The binder covers a patch of helices, strands and loops on a DUF952 domain-containing protein from Algimonas, a surface that mixes hydrophobic side chains with histidines and charged residues.

Target sequence: MPIDPTPTPSEPAFIYKIFSPADWATFQCDGLTHGSVLDQTDGFIHFSTIGQLQGTLDRHYATAAQIVLAEIDRTALNGSELCWESSRGGALFPHLYGSLPRSALRRHWILRPGSDGRYDVSAIG

The starting binder, an antibody Fv: VH: QVQLVQSGSELKKPGASVRISCKASGYTSKGGAINWVRQAPGQGLEWMGWIGLYRGETTYAQAFTGRFVFSLDTSVNTAYLQINSLEAGDTAVYYCARRGHRDDDAGDYWGQGTLVTVSS VL: QSALTQPPSASGSPGQSVTISCTGTSSDIGGYNYVSWYQQHPGSAPKLIIYEVSKRPSGVPDRFSGSKSGNTASLTVSGLQAEDEADYYCSSYTSSATTVFGGGTKLTVL

Predicted structure:
């Protein structure tokens, strides 16, 4: 049975998408994205809240030499397509069951890991 | 926990159709995808494609873009594989599988398999 | 559509190490870190033993390890045991958001 939590007023206004440079270039060129290869095979576009961002980078982007971090205006997305889901972690992650339009993009950062191999996102948000 | 339970084995004649069901139960996200995988007797695994659980969008591997149809009944959390105009070469075990997604623990959930035998 | 190439068979004696290769292209193994390995015993569904190139699900012994270099992924089974006798399949996501499997490797424990 799927989990379908209803969005609440306390949900953050901004959510974050981590792009590879190639996926970022395609997004800018096309004006929308259906997500990365991972997103498409999982069946939704993955986002992080500001509080989840460091953990996601550490867990899944440790070998990435560069990423583009996009700040997305959640209220510009189709609310019926954005679901807050988790199956095992206890925390809810924003998942978009639709495309991400460039018009939802607020700002972005081009980031490289620091000397410890870790992305520093402390200045974001 | 997630379980995928498939319908029972089928014995069919060439030219007939078959519909295999894959019922999901347990705690799952609203979305994700059901993958269909074929394994002919004594052969390897063949990815056939997937169907998205939220919108019912489909992707088929090139070899499976004709007689094979994925569908969904979300009211009973069940995915279907229909195989039309059955041929002897369709004799195989058909698996449904659901991958854990990135924000979950990385686990796979596989149905037990459904044997379809096509013989005259 | 691209298929991943595995040797059809591999063998080793108990206690030895065996490595199974899986060769694809820049559009799958070379371009993405979403390589998985599955173990399948006769009559059973496949079981995931490696994901994201080198990670092990909970409960999979650390004698199973994975790596990749360029377009080739490798599964190494060290300290080979009788129960490791099975078919092994690699898989990868592709640039078309599809999945491809390797042809499979029958591992025999001598």

All structures and binding outcomes here are computer predictions, not measurements. Numbering runs sequentially along each chain, without an antibody scheme. Binder residues are marked heavy or light, and all others are the target's. Each candidate is built from and compared with the template, the best design so far.

Problem: Heavy Arg55 hydrogen-bonds to the Tyr97 backbone, and heavy Asp104 forms a salt bridge with Arg88. What follows from heavy Arg55Asp with heavy Asp104Arg?

Solution: The modelled interaction gets much weaker, and the template stays. The candidate cannot be placed reliably on the target. Repulsion from Arg88 is plausible, but either charge reversal could be responsible.

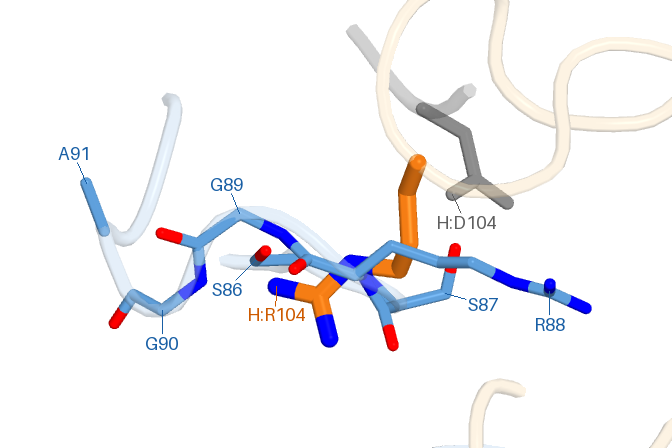
Heavy Asp104Arg is overlaid on the earlier pose near Ser87, Arg88 and Gly89, with the old side chain gray, the new orange and target residues blue. Only one of the repeated predictions is pictured each time, with dashes for its possible hydrogen bonds; the text counts only contacts that most of the models share.

Problem: Heavy Ala33 grazes Thr41 and Asp42, while heavy Tyr54 lies against Tyr97 and hydrogen-bonds to the Ser80 backbone. How do heavy Ala33His and heavy Tyr54Phe fare together?

Solution: They strengthen the modelled interaction, and both enter the template. The histidine meets Thr41 and Gly43 and hydrogen-bonds to the Thr41 backbone. The phenylalanine keeps only Tyr97, and heavy Arg55 gains a salt bridge with Glu81. Better filling near Thr41 may help, though neither substitution is tested alone.

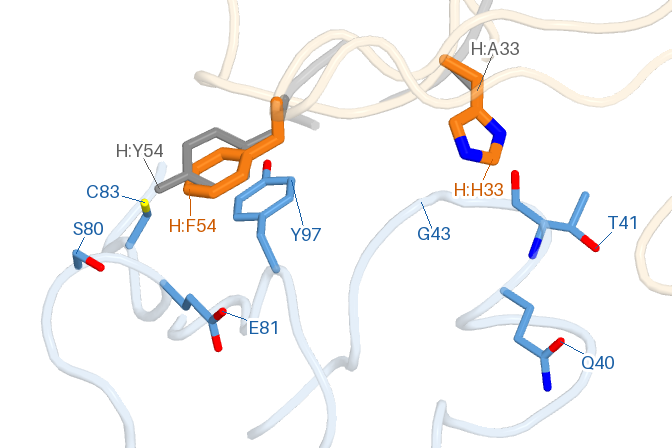
Heavy Tyr54Phe and heavy Ala33His appear with Thr41, Gly43, Ser80 and Tyr97.

Problem: Heavy Asp104 now only brushes Arg88. What does heavy Asp104Met do?

Solution: The modelled interaction is about the same, so the template stands. Methionine skims Ser87 and Arg88, and the heavy Arg102 backbone gains a hydrogen bond to Arg88. One marginal contact seems to replace another.

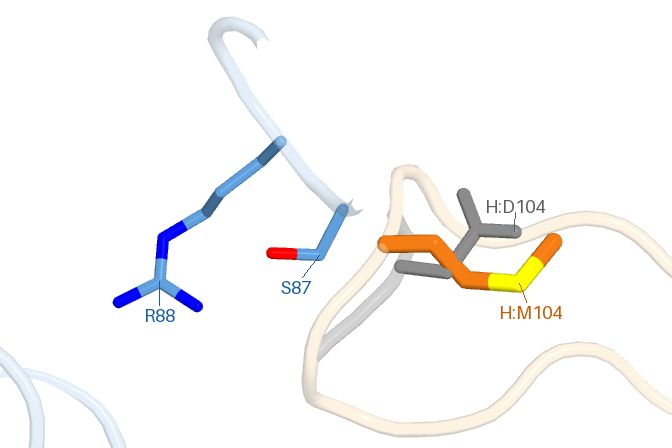
Heavy Asp104Met is shown beside Ser87 and Arg88.

Problem: Heavy Arg102 rests against Leu38, His46 and His60, hydrogen-bonding to Tyr61 and, through its backbone, to His60. What if heavy Arg102Trp accompanies heavy Asp104Met, beside Arg88?

Solution: Little changes in the modelled interaction, and the pair is set aside. Tryptophan contacts Leu38, His46, Thr56 and His60 and hydrogen-bonds to His46, while methionine stays peripheral. Heavy His101 loses His46, so gains and losses may cancel.

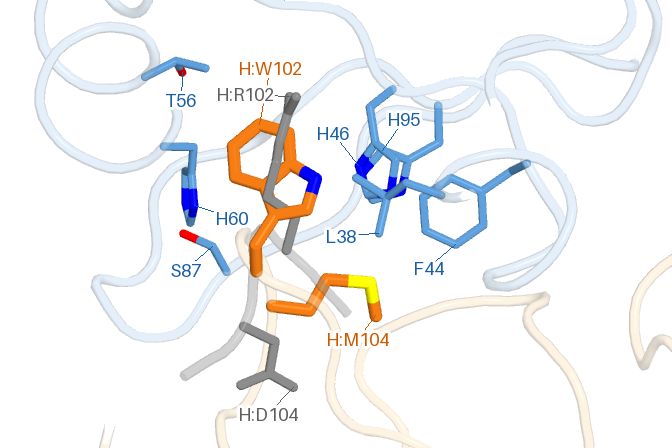
Heavy Arg102Trp and heavy Asp104Met appear with Leu38, His46, His60 and Ser87.

Problem: Heavy Trp50 makes only glancing contact with Gln40. What is the effect of heavy Trp50Val?

Solution: A far weaker modelled interaction rules it out. Valine has no lasting target contact, heavy His33 loses packing against Thr41, light Tyr93 loses Leu38, and light Lys55 loses its bond to the Arg59 backbone. The tryptophan probably supports neighbouring loops in both chains.

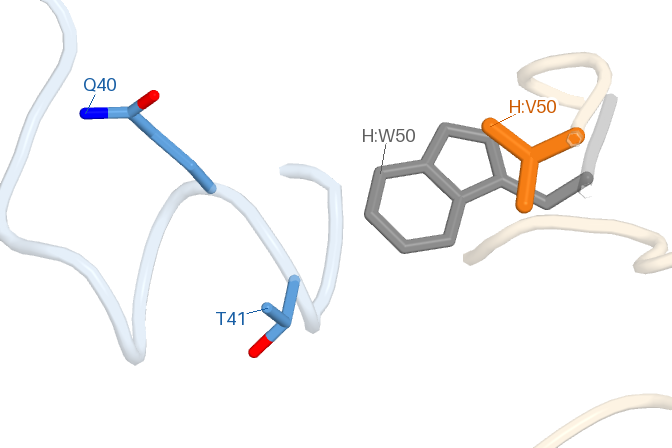
Heavy Trp50Val is shown near Gln40 and Thr41.

Problem: Heavy Arg102 still sits among Leu38, His46, His60 and Tyr61. What does heavy Arg102Trp do alone?

Solution: The modelled interaction gets stronger, and this becomes the template. Tryptophan lies against those same residues and hydrogen-bonds to His60, while its backbone bonds to Asp42. A broad ring seems to suit this largely aromatic pocket. The gain is absent alongside heavy Asp104Met, suggesting that the effects do not simply add.

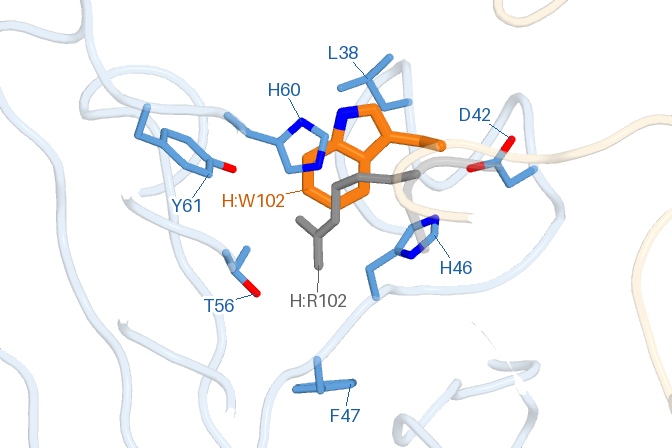
Heavy Arg102Trp is drawn among Leu38, Asp42, His46, His60 and Tyr61.

Problem: The heavy Gly32 backbone hydrogen-bonds to Tyr97. How does heavy Gly32Pro compare?

Solution: Proline makes the modelled interaction stronger and is carried forward. The Tyr97 bond goes, but the ring nestles against Asp42 and Phe44, and heavy His33 gains a backbone-to-backbone bond with Asp42. Proline may both fill space and steady the loop.

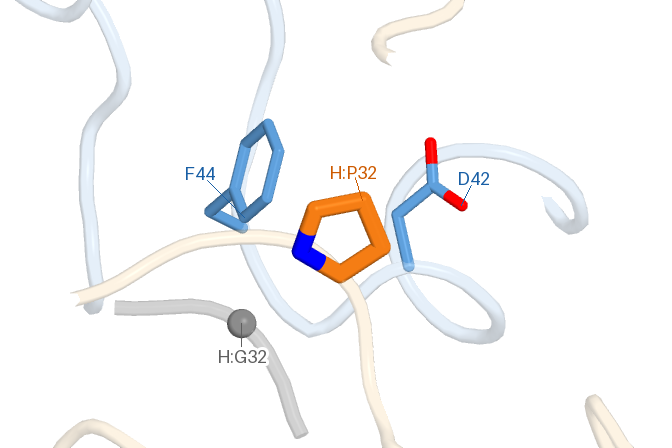
Heavy Gly32Pro is shown with Asp42 and Phe44.

Problem: Heavy Tyr27 grazes Ser86, while heavy His101 hydrogen-bonds to the Ser86 backbone and touches His95. What comes of heavy Tyr27Phe with heavy His101Asp?

Solution: The modelled interaction weakens, and neither is kept. Phenylalanine makes no stable contact, and aspartate touches Ser87 in place of the histidine's partners. Losing the ring against His95 may matter, but the two effects cannot be separated.

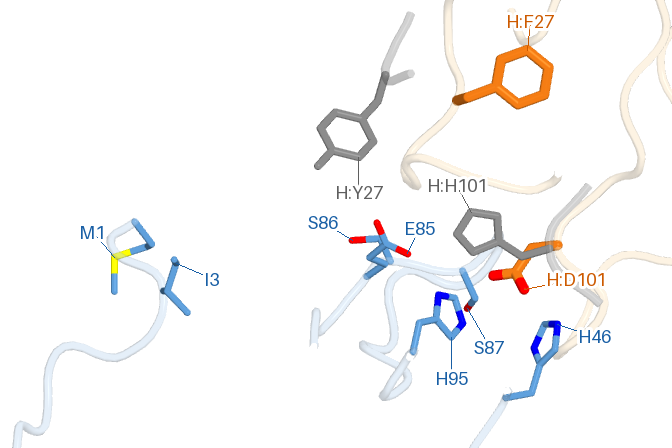
Heavy His101Asp and heavy Tyr27Phe appear with Ser86, Ser87 and His95.

Problem: Light Ala97 sits against Gln40. What happens with light Ala97Gly?

Solution: The candidate's modelled interaction is weaker, so alanine stays. Glycine only skims Gln40 and Thr41. Removing the methyl group probably costs packing and may loosen the loop.

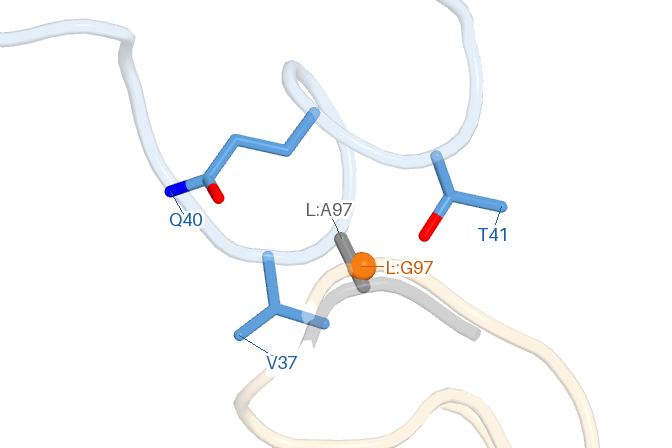
Light Ala97Gly is shown near Val37, Gln40 and Thr41.

Problem: The heavy Gly31 backbone hydrogen-bonds to Tyr97, and light Lys55 bonds to the Arg59 backbone. What do heavy Gly31Trp and light Lys55Arg produce?

Solution: Together they greatly weaken the modelled interaction and are dropped. Tryptophan loses the hydrogen bond and merely brushes Phe44, Glu85 and Tyr97. Arginine keeps its bond but lies against the likewise positive Arg59. Poorly accommodated bulk, repulsion or both could be responsible.

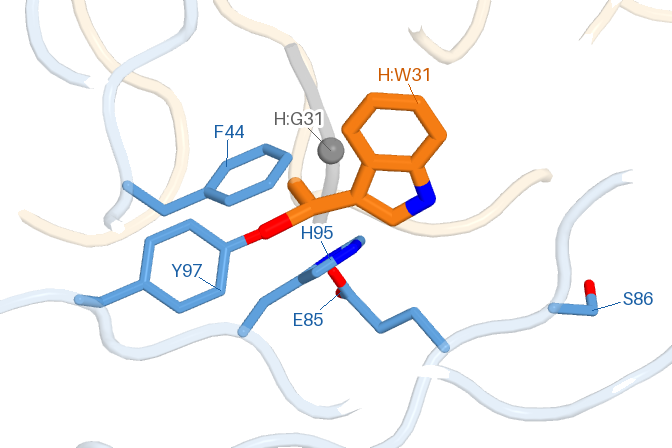
Heavy Gly31Trp is drawn with Phe44, Glu85 and Tyr97.

Problem: Light Tyr93 lies across Val37, Leu38 and Thr41. How does light Tyr93Asp fare?

Solution: The modelled interaction becomes much weaker, and tyrosine is retained. Aspartate still touches Val37 and Thr41 and adds a hydrogen bond to Thr41, but loses Leu38. That bond probably cannot repay placing a charge against a hydrophobic patch.

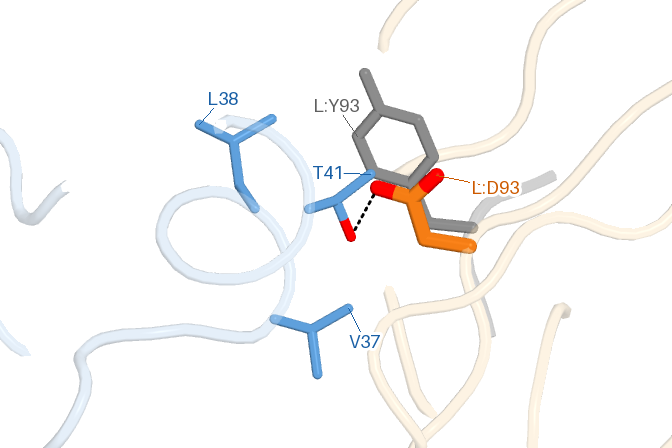
Light Tyr93Asp is shown with Val37, Leu38 and Thr41.

Problem: Light Tyr32 leans on Val37. What does light Tyr32Ile change?

Solution: It leaves the modelled interaction far weaker and is not adopted. Isoleucine still meets Val37, although heavy His101 loses His95. The contacts do not explain so large a drop.

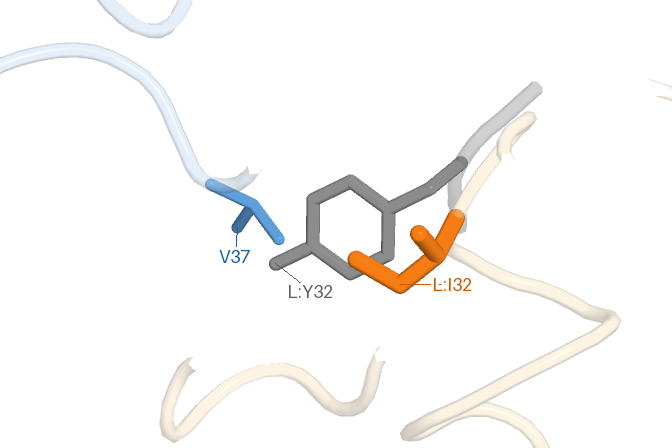
Light Tyr32Ile appears beside Val37.

Problem: Heavy His33 lies along Thr41, Asp42 and Gly43, bonding to that stretch's backbone, and heavy Trp102 contacts Leu38, His46, Thr56, His60 and Tyr61. What follows from heavy His33Arg with heavy Trp102Arg?

Solution: The modelled interaction weakens sharply, and the template holds. The binder shifts, with heavy Arg33 touching Gly43 and bonding to the Gln40 backbone. Heavy Arg102 keeps Leu38, His60 and Tyr61 but loses His46 and Thr56. Undoing the tryptophan likely contributes, and the other substitution's share is unknown.

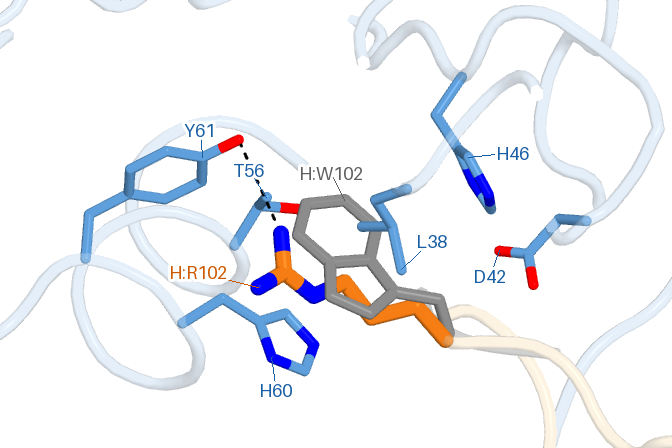
Heavy Trp102Arg is drawn among Leu38, His46, Thr56, His60 and Tyr61.

Problem: Heavy Asp105 rests against Arg88. What is the result of heavy Asp105Asn?

Solution: A weaker modelled interaction keeps aspartate in the template. Asparagine leaves Arg88 and only grazes Arg59, while the heavy Asp103 backbone loses its bond to Arg59. A negative charge probably suits these nearby arginines.

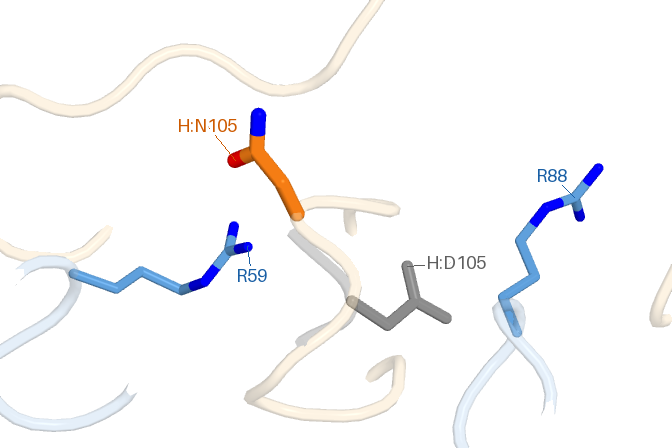
Heavy Asp105Asn is shown with Arg59 and Arg88.

Problem: Heavy Pro32 fits against Asp42 and Phe44. How does heavy Pro32Gln compare?

Solution: The modelled interaction gets weaker, so proline remains. Glutamine finds no steady partner, the binder shifts, and heavy His33 loses its bonds to Thr41 and Asp42. As with glycine, a more flexible residue may position the loop less well.

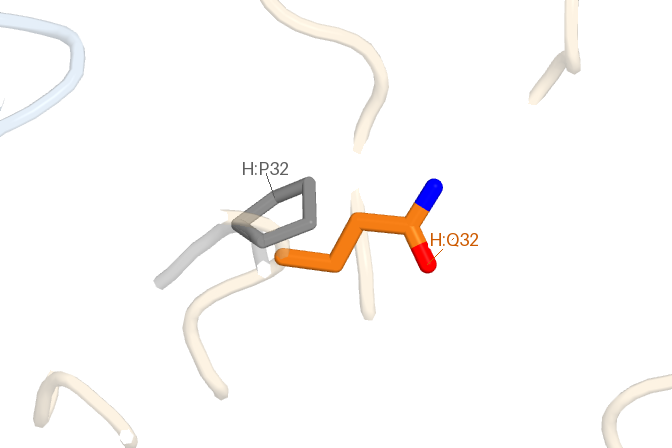
Heavy Pro32Gln is shown with the old binder overlaid on the new pose and no target residue near enough to draw.

Problem: In the current template, heavy Asp104 hydrogen-bonds to Ser87 and touches Phe93. What does heavy Asp104Leu do?

Solution: Leucine weakens the modelled interaction and is not kept. It holds no steady contact, and its side chain cannot hydrogen-bond. Methionine's neutral result in an earlier template may reflect how little the aspartate touches there.

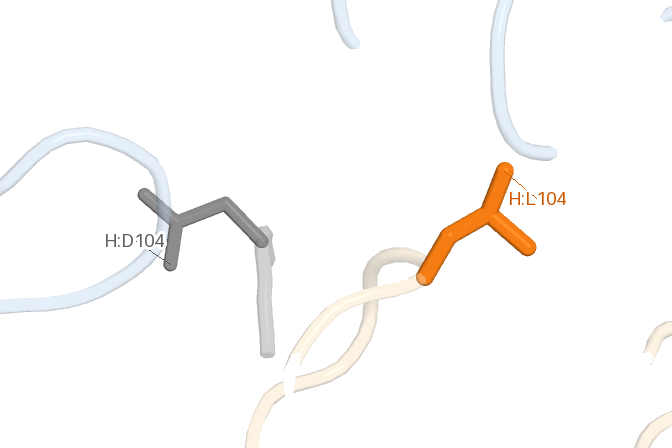
Heavy Asp104Leu is shown with the old binder laid over the new pose and no target residue within drawing range.

The best design carries heavy Gly32Pro, heavy Ala33His, heavy Tyr54Phe and heavy Arg102Trp, and its modelled interaction is much stronger than the starting binder's, with a confidently predicted interface.

Its sequence: VH: QVQLVQSGSELKKPGASVRISCKASGYTSKGPHINWVRQAPGQGLEWMGWIGLFRGETTYAQAFTGRFVFSLDTSVNTAYLQINSLEAGDTAVYYCARRGHWDDDAGDYWGQGTLVTVSS VL: QSALTQPPSASGSPGQSVTISCTGTSSDIGGYNYVSWYQQHPGSAPKLIIYEVSKRPSGVPDRFSGSKSGNTASLTVSGLQAEDEADYYCSSYTSSATTVFGGGTKLTVL

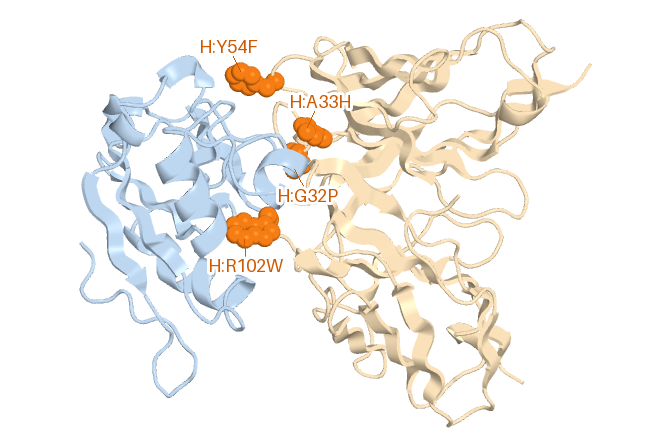
The whole final complex shows the target in pale blue, the binder in pale orange and the substituted side chains as orange spheres.

The predictions favor a large aromatic at heavy 102, in the pocket of Leu38, His46, Thr56, His60 and Tyr61, and a rigid proline at heavy 32 against Asp42 and Phe44. Histidine at heavy 33, along Thr41 to Gly43, and phenylalanine at heavy 54, on Tyr97, are favored as a pair. So are the original tyrosines at light 32 and 93 around Val37, alanine at light 97 on Gln40, aspartates at heavy 104 and 105 near Ser87 and Arg88, and bulky heavy Trp50, despite its slight direct contact.

Evidence from paired substitutions, which is less certain, supports keeping heavy Tyr27, heavy Gly31, heavy Arg55, heavy His101 and light Lys55. The predictions argue against placing charge on the Val37 and Leu38 patch, bringing more positive charge up to Arg59 or Arg88, and trading the supporting aromatic rings for smaller side chains.